Minibinder variants against a bacterial nucleoid DNA-binding protein

The target was a bacterial nucleoid DNA-binding protein from Bacteroidota, possibly one domain of it.

Target sequence: MTKQDLITVVGSKTGQNDSHVRPIIEATLDAIKECVQRKEPVYLRGFGTFQPKKRAEKKARNITAGTTIIVPAHEVAHFKPSKSFTINK

Starting binder: PSLREQFELLLEMMAKQLAKRAKSGSDIQVTVFAIIIAFGMEQVPKYDDEELEEQIETYGKVFKELQ

The two are predicted to dock like this:
Amino acid sequence: MTKQDLITVVGSKTGQNDSHVRPIIEATLDAIKECVQRKEPVYLRGFGTFQPKKRAEKKARNITAGTTIIVPAHEVAHFKPSKSFTINK
Amino acid sequence: PSLREQFELLLEMMAKQLAKRAKSGSDIQVTVFAIIIAFGMEQVPKYDDEELEEQIETYGKVFKELQ
């Protein structure tokens, strides 16, 4: 299963060609990533939130190589489901 | 399997389950689930092991809602 397969599922569900659905899905994903890069969460009511998540600087050990790696403080793009999403099964 | 491989497999199972359940959901629900899964697919190569562990747990909760 790839991103293409998800596009096909949406197209089949909505009665739209994959050629119409693909640019919409891709633009939506790009918009979410751009908001998160700007530190702006994207809230999807009833589903969850796409948001930046801060990771503190830490020392990690590469046990195989016996070296210490410093992982600098950084942010990752993170999806967090809403509580109502997980409750409504 | 590595954490990255585990997350990839989870996302694949979720995509298959979404296809299977698509007729039962609304157009909005199916579309938003597809976006959530596709987002995860795009993040897989960018996450370190710590984030992979966290997102595997998070996406597992979403998968339960698809079943």

Nothing here was measured; every structure and every effect on binding was predicted.

1. Following Thr31→Trp, Gln43→Met and Glu65→Met, predicted affinity decreased relative to the starting design, which remained the parent. In binder helix 2, Trp31 packed against target Val10, Ile24 and Ile25, a patch threonine had only grazed, and Met43 settled on target Ala77. In helix 3, Met65 kept target Phe85 but traded Thr86 for Ile87. Losses elsewhere, including binder Glu51's hydrogen bond to target His78, may have outweighed the added packing.

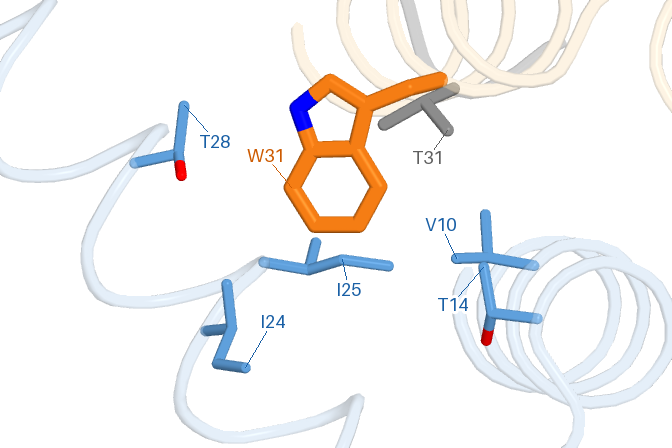
Thr31→Trp, with the old side chain gray, the new one orange, and target residues including Val10, Ile24 and Ile25 blue. In every panel, a dashed line is a polar contact in that particular model; some don't hold up in repeat predictions, and the text doesn't count them.

2. Versus the parent, the Ala15→Val, Glu51→Asp variant was predicted to be the stronger binder, and it became the new parent. Val15 in helix 1 offered more hydrophobic surface to the same target residues, Met1 and Leu6. Asp51 in helix 3 kept the salt bridge to target Arg55 and the hydrogen bond to His78, while its packing moved from Val76 to His78. Binder Tyr47 also gained contact with that histidine. Either mutation could have been responsible.

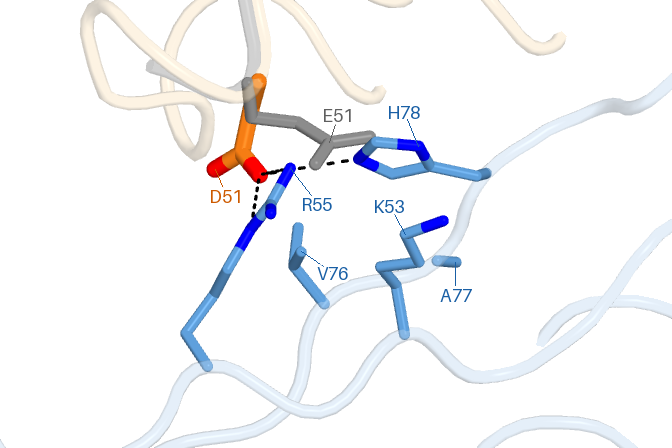
Glu51→Asp beside target Arg55, Val76 and His78.

3. The model suggested that Gly25→Asp with Thr31→Phe left affinity about where it was, so the parent stayed. Binder loop residue 25 kept its backbone hydrogen bond to target Lys13. Phe31 reached target Ile24 and Thr28, but again an aromatic ring here added contact without evident benefit.

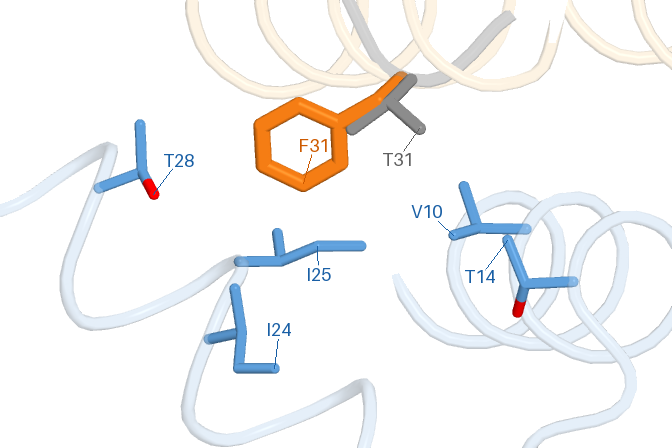
Thr31→Phe near target Ile24, Ile25 and Thr28.

4. For Asp27→Pro with Ile35→Leu, the affinity prediction came back essentially flat, and neither was kept. Pro27, at the start of helix 2, still lay against target Lys13 but left Thr14. Leu35 held isoleucine's contacts with target Ile25 and Thr28 and added Leu29, suggesting that this patch accepted either aliphatic shape.

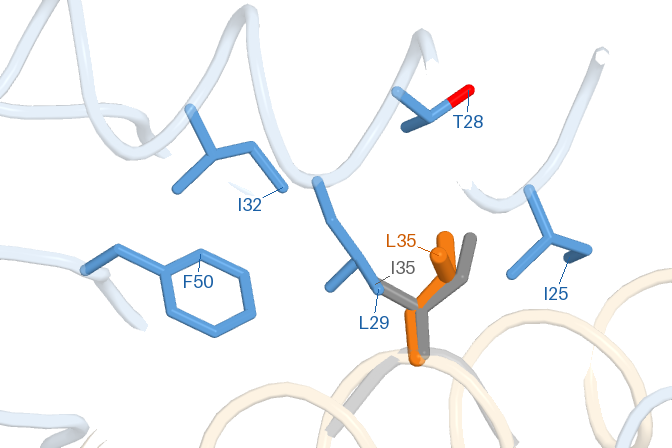
Ile35→Leu among target Ile25, Thr28 and Leu29.

5. After Ile36→Leu and Glu65→Asp, computed affinity fell below the parent's. Leu36 stayed on target Phe79 and added Phe85, while the shorter Asp65 slipped from Phe85 to Thr86. Binder Tyr59 lost target Phe79, and binder Glu50 lost its salt bridge to target Lys58. Even conservative swaps apparently could unsettle the packing around these rings.

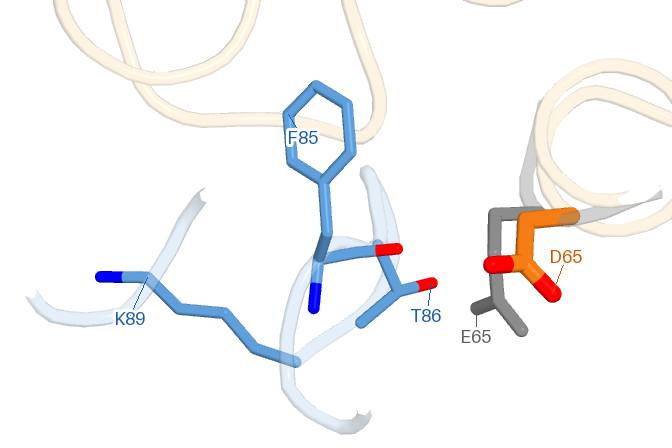
Glu65→Asp with target Phe85, Thr86 and Lys89.

6. Compared with the parent, the Ile36→Trp, Asp51→Lys variant was expected to bind far more weakly. It could not be placed reliably on the target, so only the old contacts offered clues. Tryptophan may have been too bulky against target Phe79, and lysine put a positive charge where aspartate had paired with target Arg55.

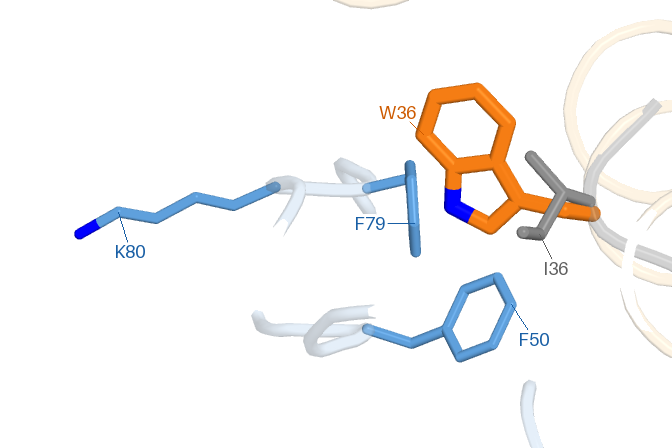
Ile36→Trp laid onto the parent's pose, near target Phe50, Phe79 and Lys80.

7. Modelling suggested that Val30→Gln with Phe39→Trp left affinity far lower than before. Gln30 still touched target Lys13. Phe39, in helix 2, had occupied a pocket formed by target Ile32, Phe50, Ala77, His78 and Phe79. The larger tryptophan left His78 and Phe79 for Leu29, Lys33 and Val36, and binder Tyr59 also lost target Phe79. A poor fit was plausible, though the mutations were not tested separately.

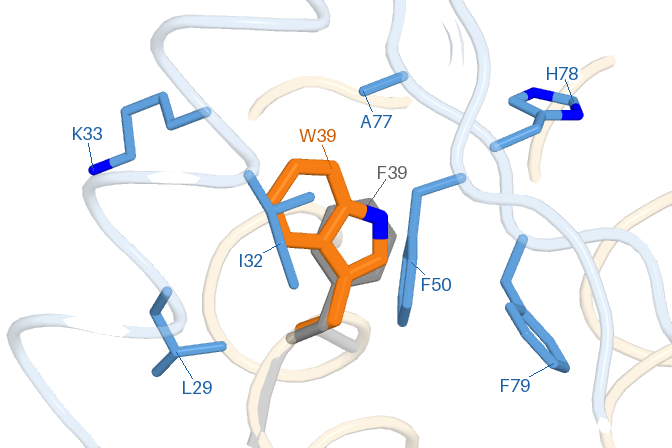
Phe39→Trp among target Leu29, Ile32, Phe50 and Phe79.

8. With Ala22→Asp and Glu54→Tyr, the affinity prediction went down. Ala22's backbone had hydrogen-bonded to target Lys13; Asp22 made no lasting contact, and that lysine shifted to the backbone of binder Ala19 and Arg21. Tyr54 in helix 3 stayed against target His78 but, being uncharged, gave up the salt bridges to Lys53 and Arg55. Either disturbance could have mattered.

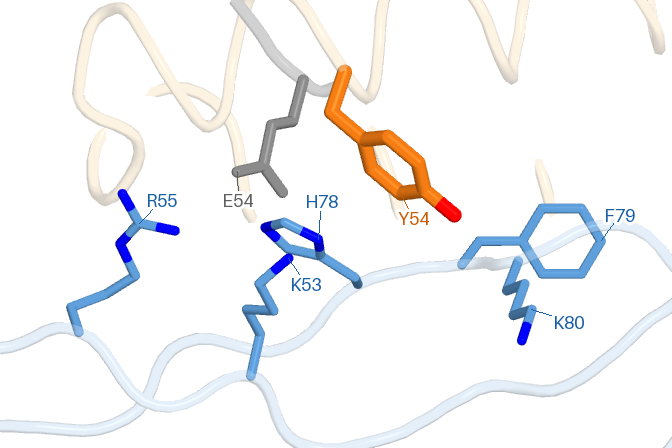
Glu54→Tyr beside target Lys53, Arg55 and His78.

9. Following Ala34→Ile, Glu42→Asp and Tyr59→Phe, modelled affinity decreased from the parent's level. Ile34 touched target Val10 as well as Leu6, and Asp42 preserved the salt bridges to target Lys3 and Lys33. However, Phe59 nearly lost target Phe79, and binder Leu18, Asp27 and Phe39 each shed some packing. The extra bulk at position 34 may have nudged the helices apart.

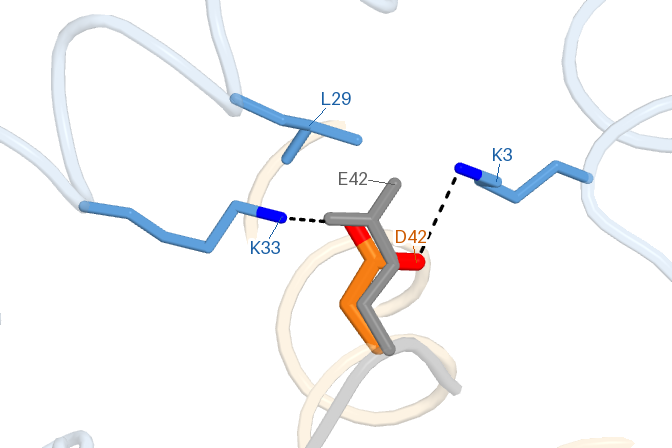
Glu42→Asp with target Lys3, Leu29 and Lys33.

10. The Glu12→Asp, Glu54→Asp, Val62→Ile variant was predicted to bind about as well as the parent, which was retained. Asp12 in helix 1 added a hydrogen bond to the backbone of target Met1. Asp54 lost the salt bridges to target Lys53 and Arg55. Ile62 kept target Phe85 and reached Phe79 as binder Tyr59 let go of it. Gains and losses may have cancelled.

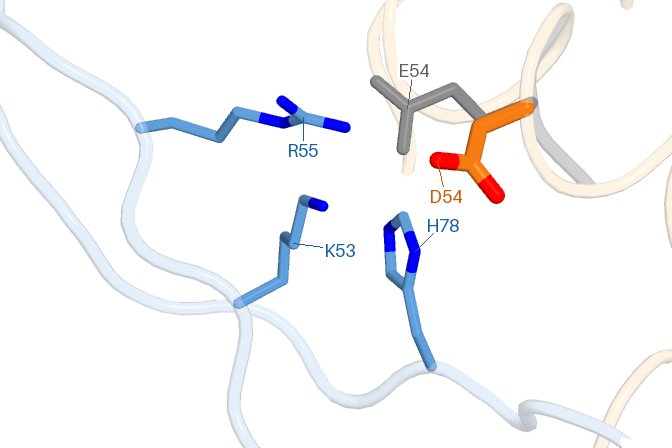
Glu54→Asp near target Lys53, Arg55 and His78.

11. According to the model, Ala19→Gly, Phe39→Val and Asp48→Pro left affinity far lower than before. No dependable bound structure emerged. Binder Ala19 and Asp48 had only brushed the target, whereas Phe39 had filled a pocket that valine would probably leave partly empty. Glycine could also have loosened helix 1, and proline could have strained the loop.

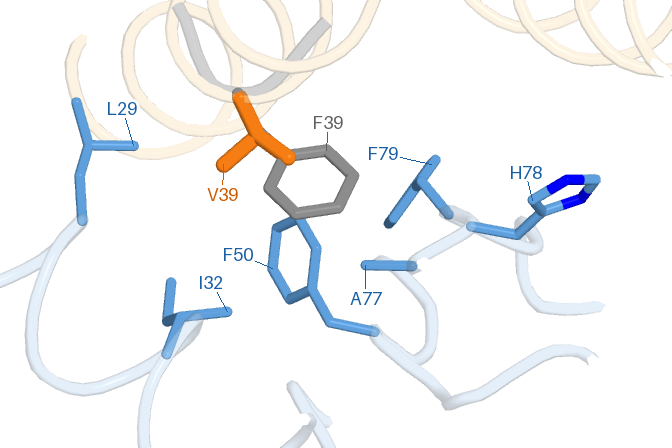
Phe39→Val laid onto the parent's pose, among target Ile32, Phe50 and Phe79.

12. For Gln43→Ile with Glu54→Asn, the affinity prediction pointed down. Binder position 43 remained at the fringe, near target Ala77. Asn54 gained a hydrogen bond to target His78 but lost the salt bridges to Lys53 and Arg55. Since aspartate had lost them in step 10 without a net penalty, negative charge near this basic patch may have mattered more than exact pairing.

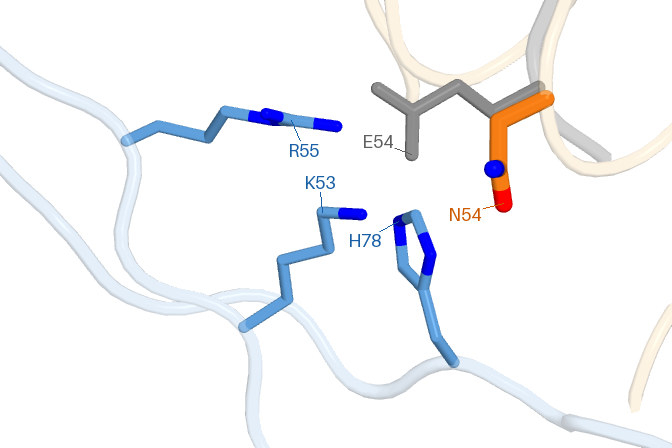
Glu54→Asn beside target Lys53, Arg55 and His78.

13. After Glu12→Asp, Phe33→Met and Thr58→Asp, predicted affinity increased, and this variant became the parent. Asp12 again bonded to the backbone of target Met1, and Met33 touched target Ile87 as well as Phe85. In helix 3, Asp58 kept target Pro81 and exchanged packing on Phe79 for a salt bridge to Lys80. That pairing plausibly helped, despite binder Lys61 now sitting near the same lysine, but its share was not isolated.

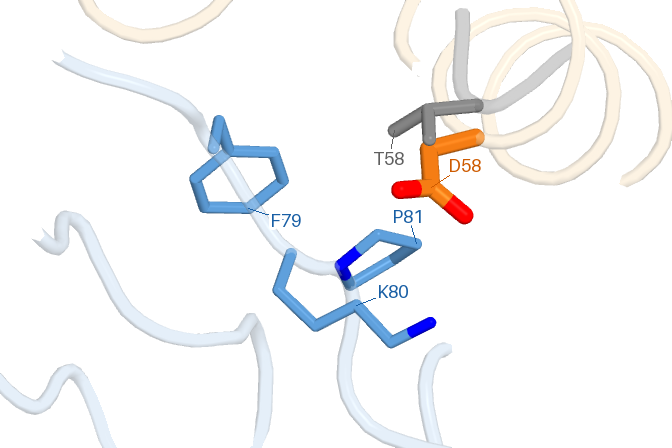
Thr58→Asp with target Phe79, Lys80 and Pro81.

14. Versus the new parent, the Tyr47→Leu, Asp58→Thr variant was modelled as a much weaker binder. In the loop before helix 3, Leu47 kept target Val76 but lost tyrosine's packing on His78 and its hydrogen bond to the Ala77 backbone. Thr58 stayed on target Pro81 without the salt bridge to Lys80. Each mutation removed a polar anchor, so both may have contributed.

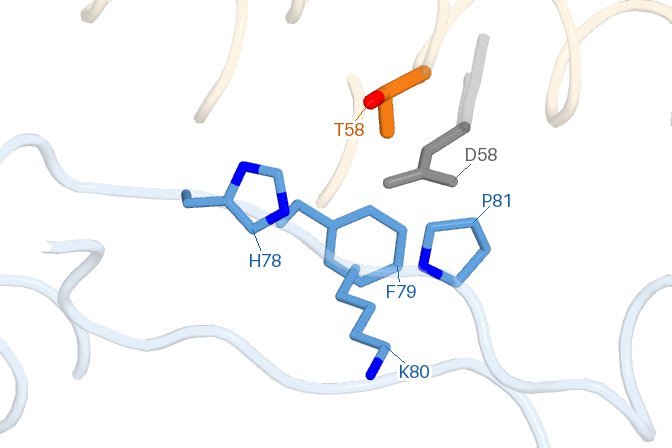
Asp58→Thr near target Phe79, Lys80 and Pro81.

15. The model indicated that Lys23→Trp, Asp27→Trp and Glu54→Asp left affinity lower than before. Trp23 gained target Ile87 and a backbone hydrogen bond to Lys13. However, Trp27 lost the salt bridge to that lysine, and binder Ala22 and Gly25 lost their backbone bonds to it. Asp54 kept its salt bridges this time, making the disruption around target Lys13 the likelier cause.

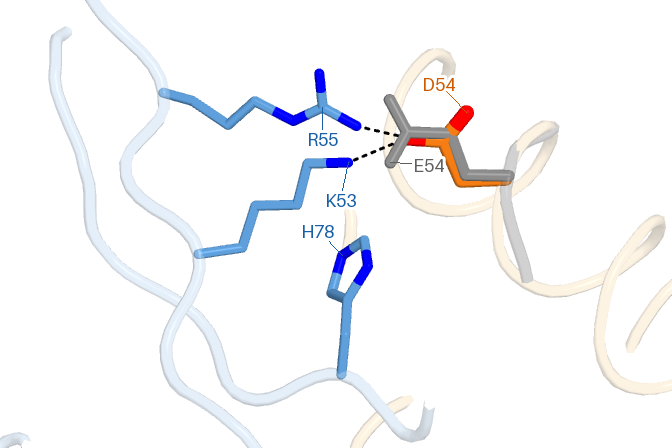
Glu54→Asp with target Lys53, Arg55 and His78.

16. With Lys16→Met and Gly25→Met, the affinity prediction went up, and both were carried forward. Met16 largely withdrew from target Met1. Met25 preserved the backbone hydrogen bond to target Lys13 and laid its side chain on Ile87, which binder Leu66 vacated. Binder Glu65 also gained a hydrogen bond to target Thr86. The new packing may have helped, as may removing a positive charge near a basic target.

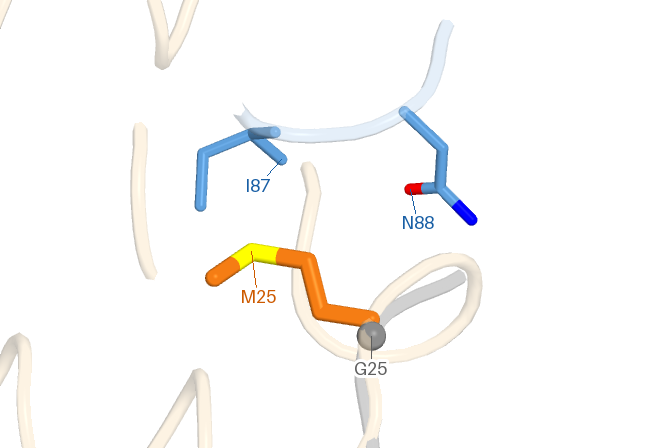
Gly25→Met beside target Ile87 and Asn88.

17. Following Asp27→Trp and Val30→Asp, computed affinity dropped far below the parent's. The binder's placement became uncertain. Both original residues had rested against target Lys13, with Asp27 also forming a salt bridge. Losing that pairing while pushing a carboxylate into valine's largely nonpolar surroundings was a possible explanation.

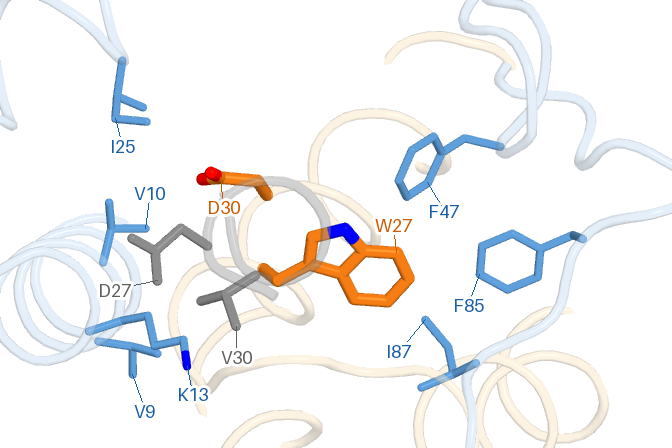
Asp27→Trp and Val30→Asp laid onto the parent's pose, near target Val9, Val10 and Lys13.

18. For Ser26→Asp, Glu50→Asp and Asp58→Gln, the affinity prediction came back sharply down. Binder position 26 lost its faint contact with target Lys13, and the shorter Asp50 no longer reached target Arg55. Neutral Gln58 kept target Pro81 but lost the Lys80 salt bridge, as threonine had in step 14. Binder Asp27's salt bridge to target Lys13 also disappeared, so several losses probably combined.

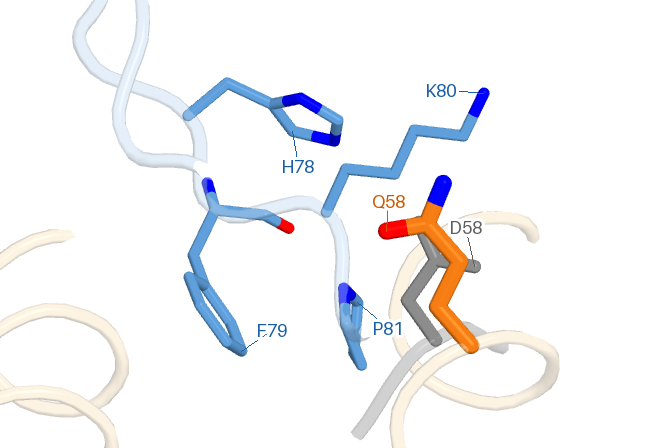
Asp58→Gln with target Phe79, Lys80 and Pro81.

The best design overall came from step 16 and was predicted to bind far better than the start. It carried Glu12→Asp, Ala15→Val, Lys16→Met, Gly25→Met, Phe33→Met, Glu51→Asp and Thr58→Asp.

Final binder: PSLREQFELLLDMMVMQLAKRAKSMSDIQVTVMAIIIAFGMEQVPKYDDEDLEEQIEDYGKVFKELQ

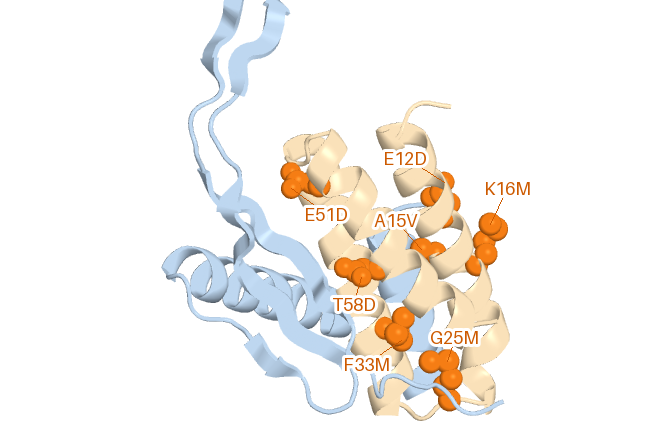
The whole final complex, with the target pale blue, the binder pale orange, and side chains that differ from the start as orange spheres.

The predictions favored a closely fitted hydrophobic center. Binder Phe39 filled the pocket by target Ile32, Phe50 and Phe79, supported by Ile36 and by isoleucine or leucine at 35. Small nonpolar residues at binder positions 15 and 34 covered target Leu6, while Met25, Met33 and Val62 covered the target's Phe85 and Ile87 loop.

Around that center, they favored acids facing the target's basic residues: binder Asp27 at Lys13, Glu42 at Lys3 and Lys33, Asp51 at Arg55, Glu54 at Lys53 and Arg55, and Asp58 at Lys80. Binder Asp12, Tyr47 and Gln55 added hydrogen bonds to the target's backbone, and the binder's own backbone at 22 and 25 held target Lys13.

They disfavored variants that resized binder Phe39, replaced Ile36, Val30, Tyr47 or Glu65, put tryptophan at 27, or removed the negative charge at 51, 54 or 58. Because mutations always came in groups, these preferences remained inferences, best supported where different substitutions agreed, as at 39, 54 and 58.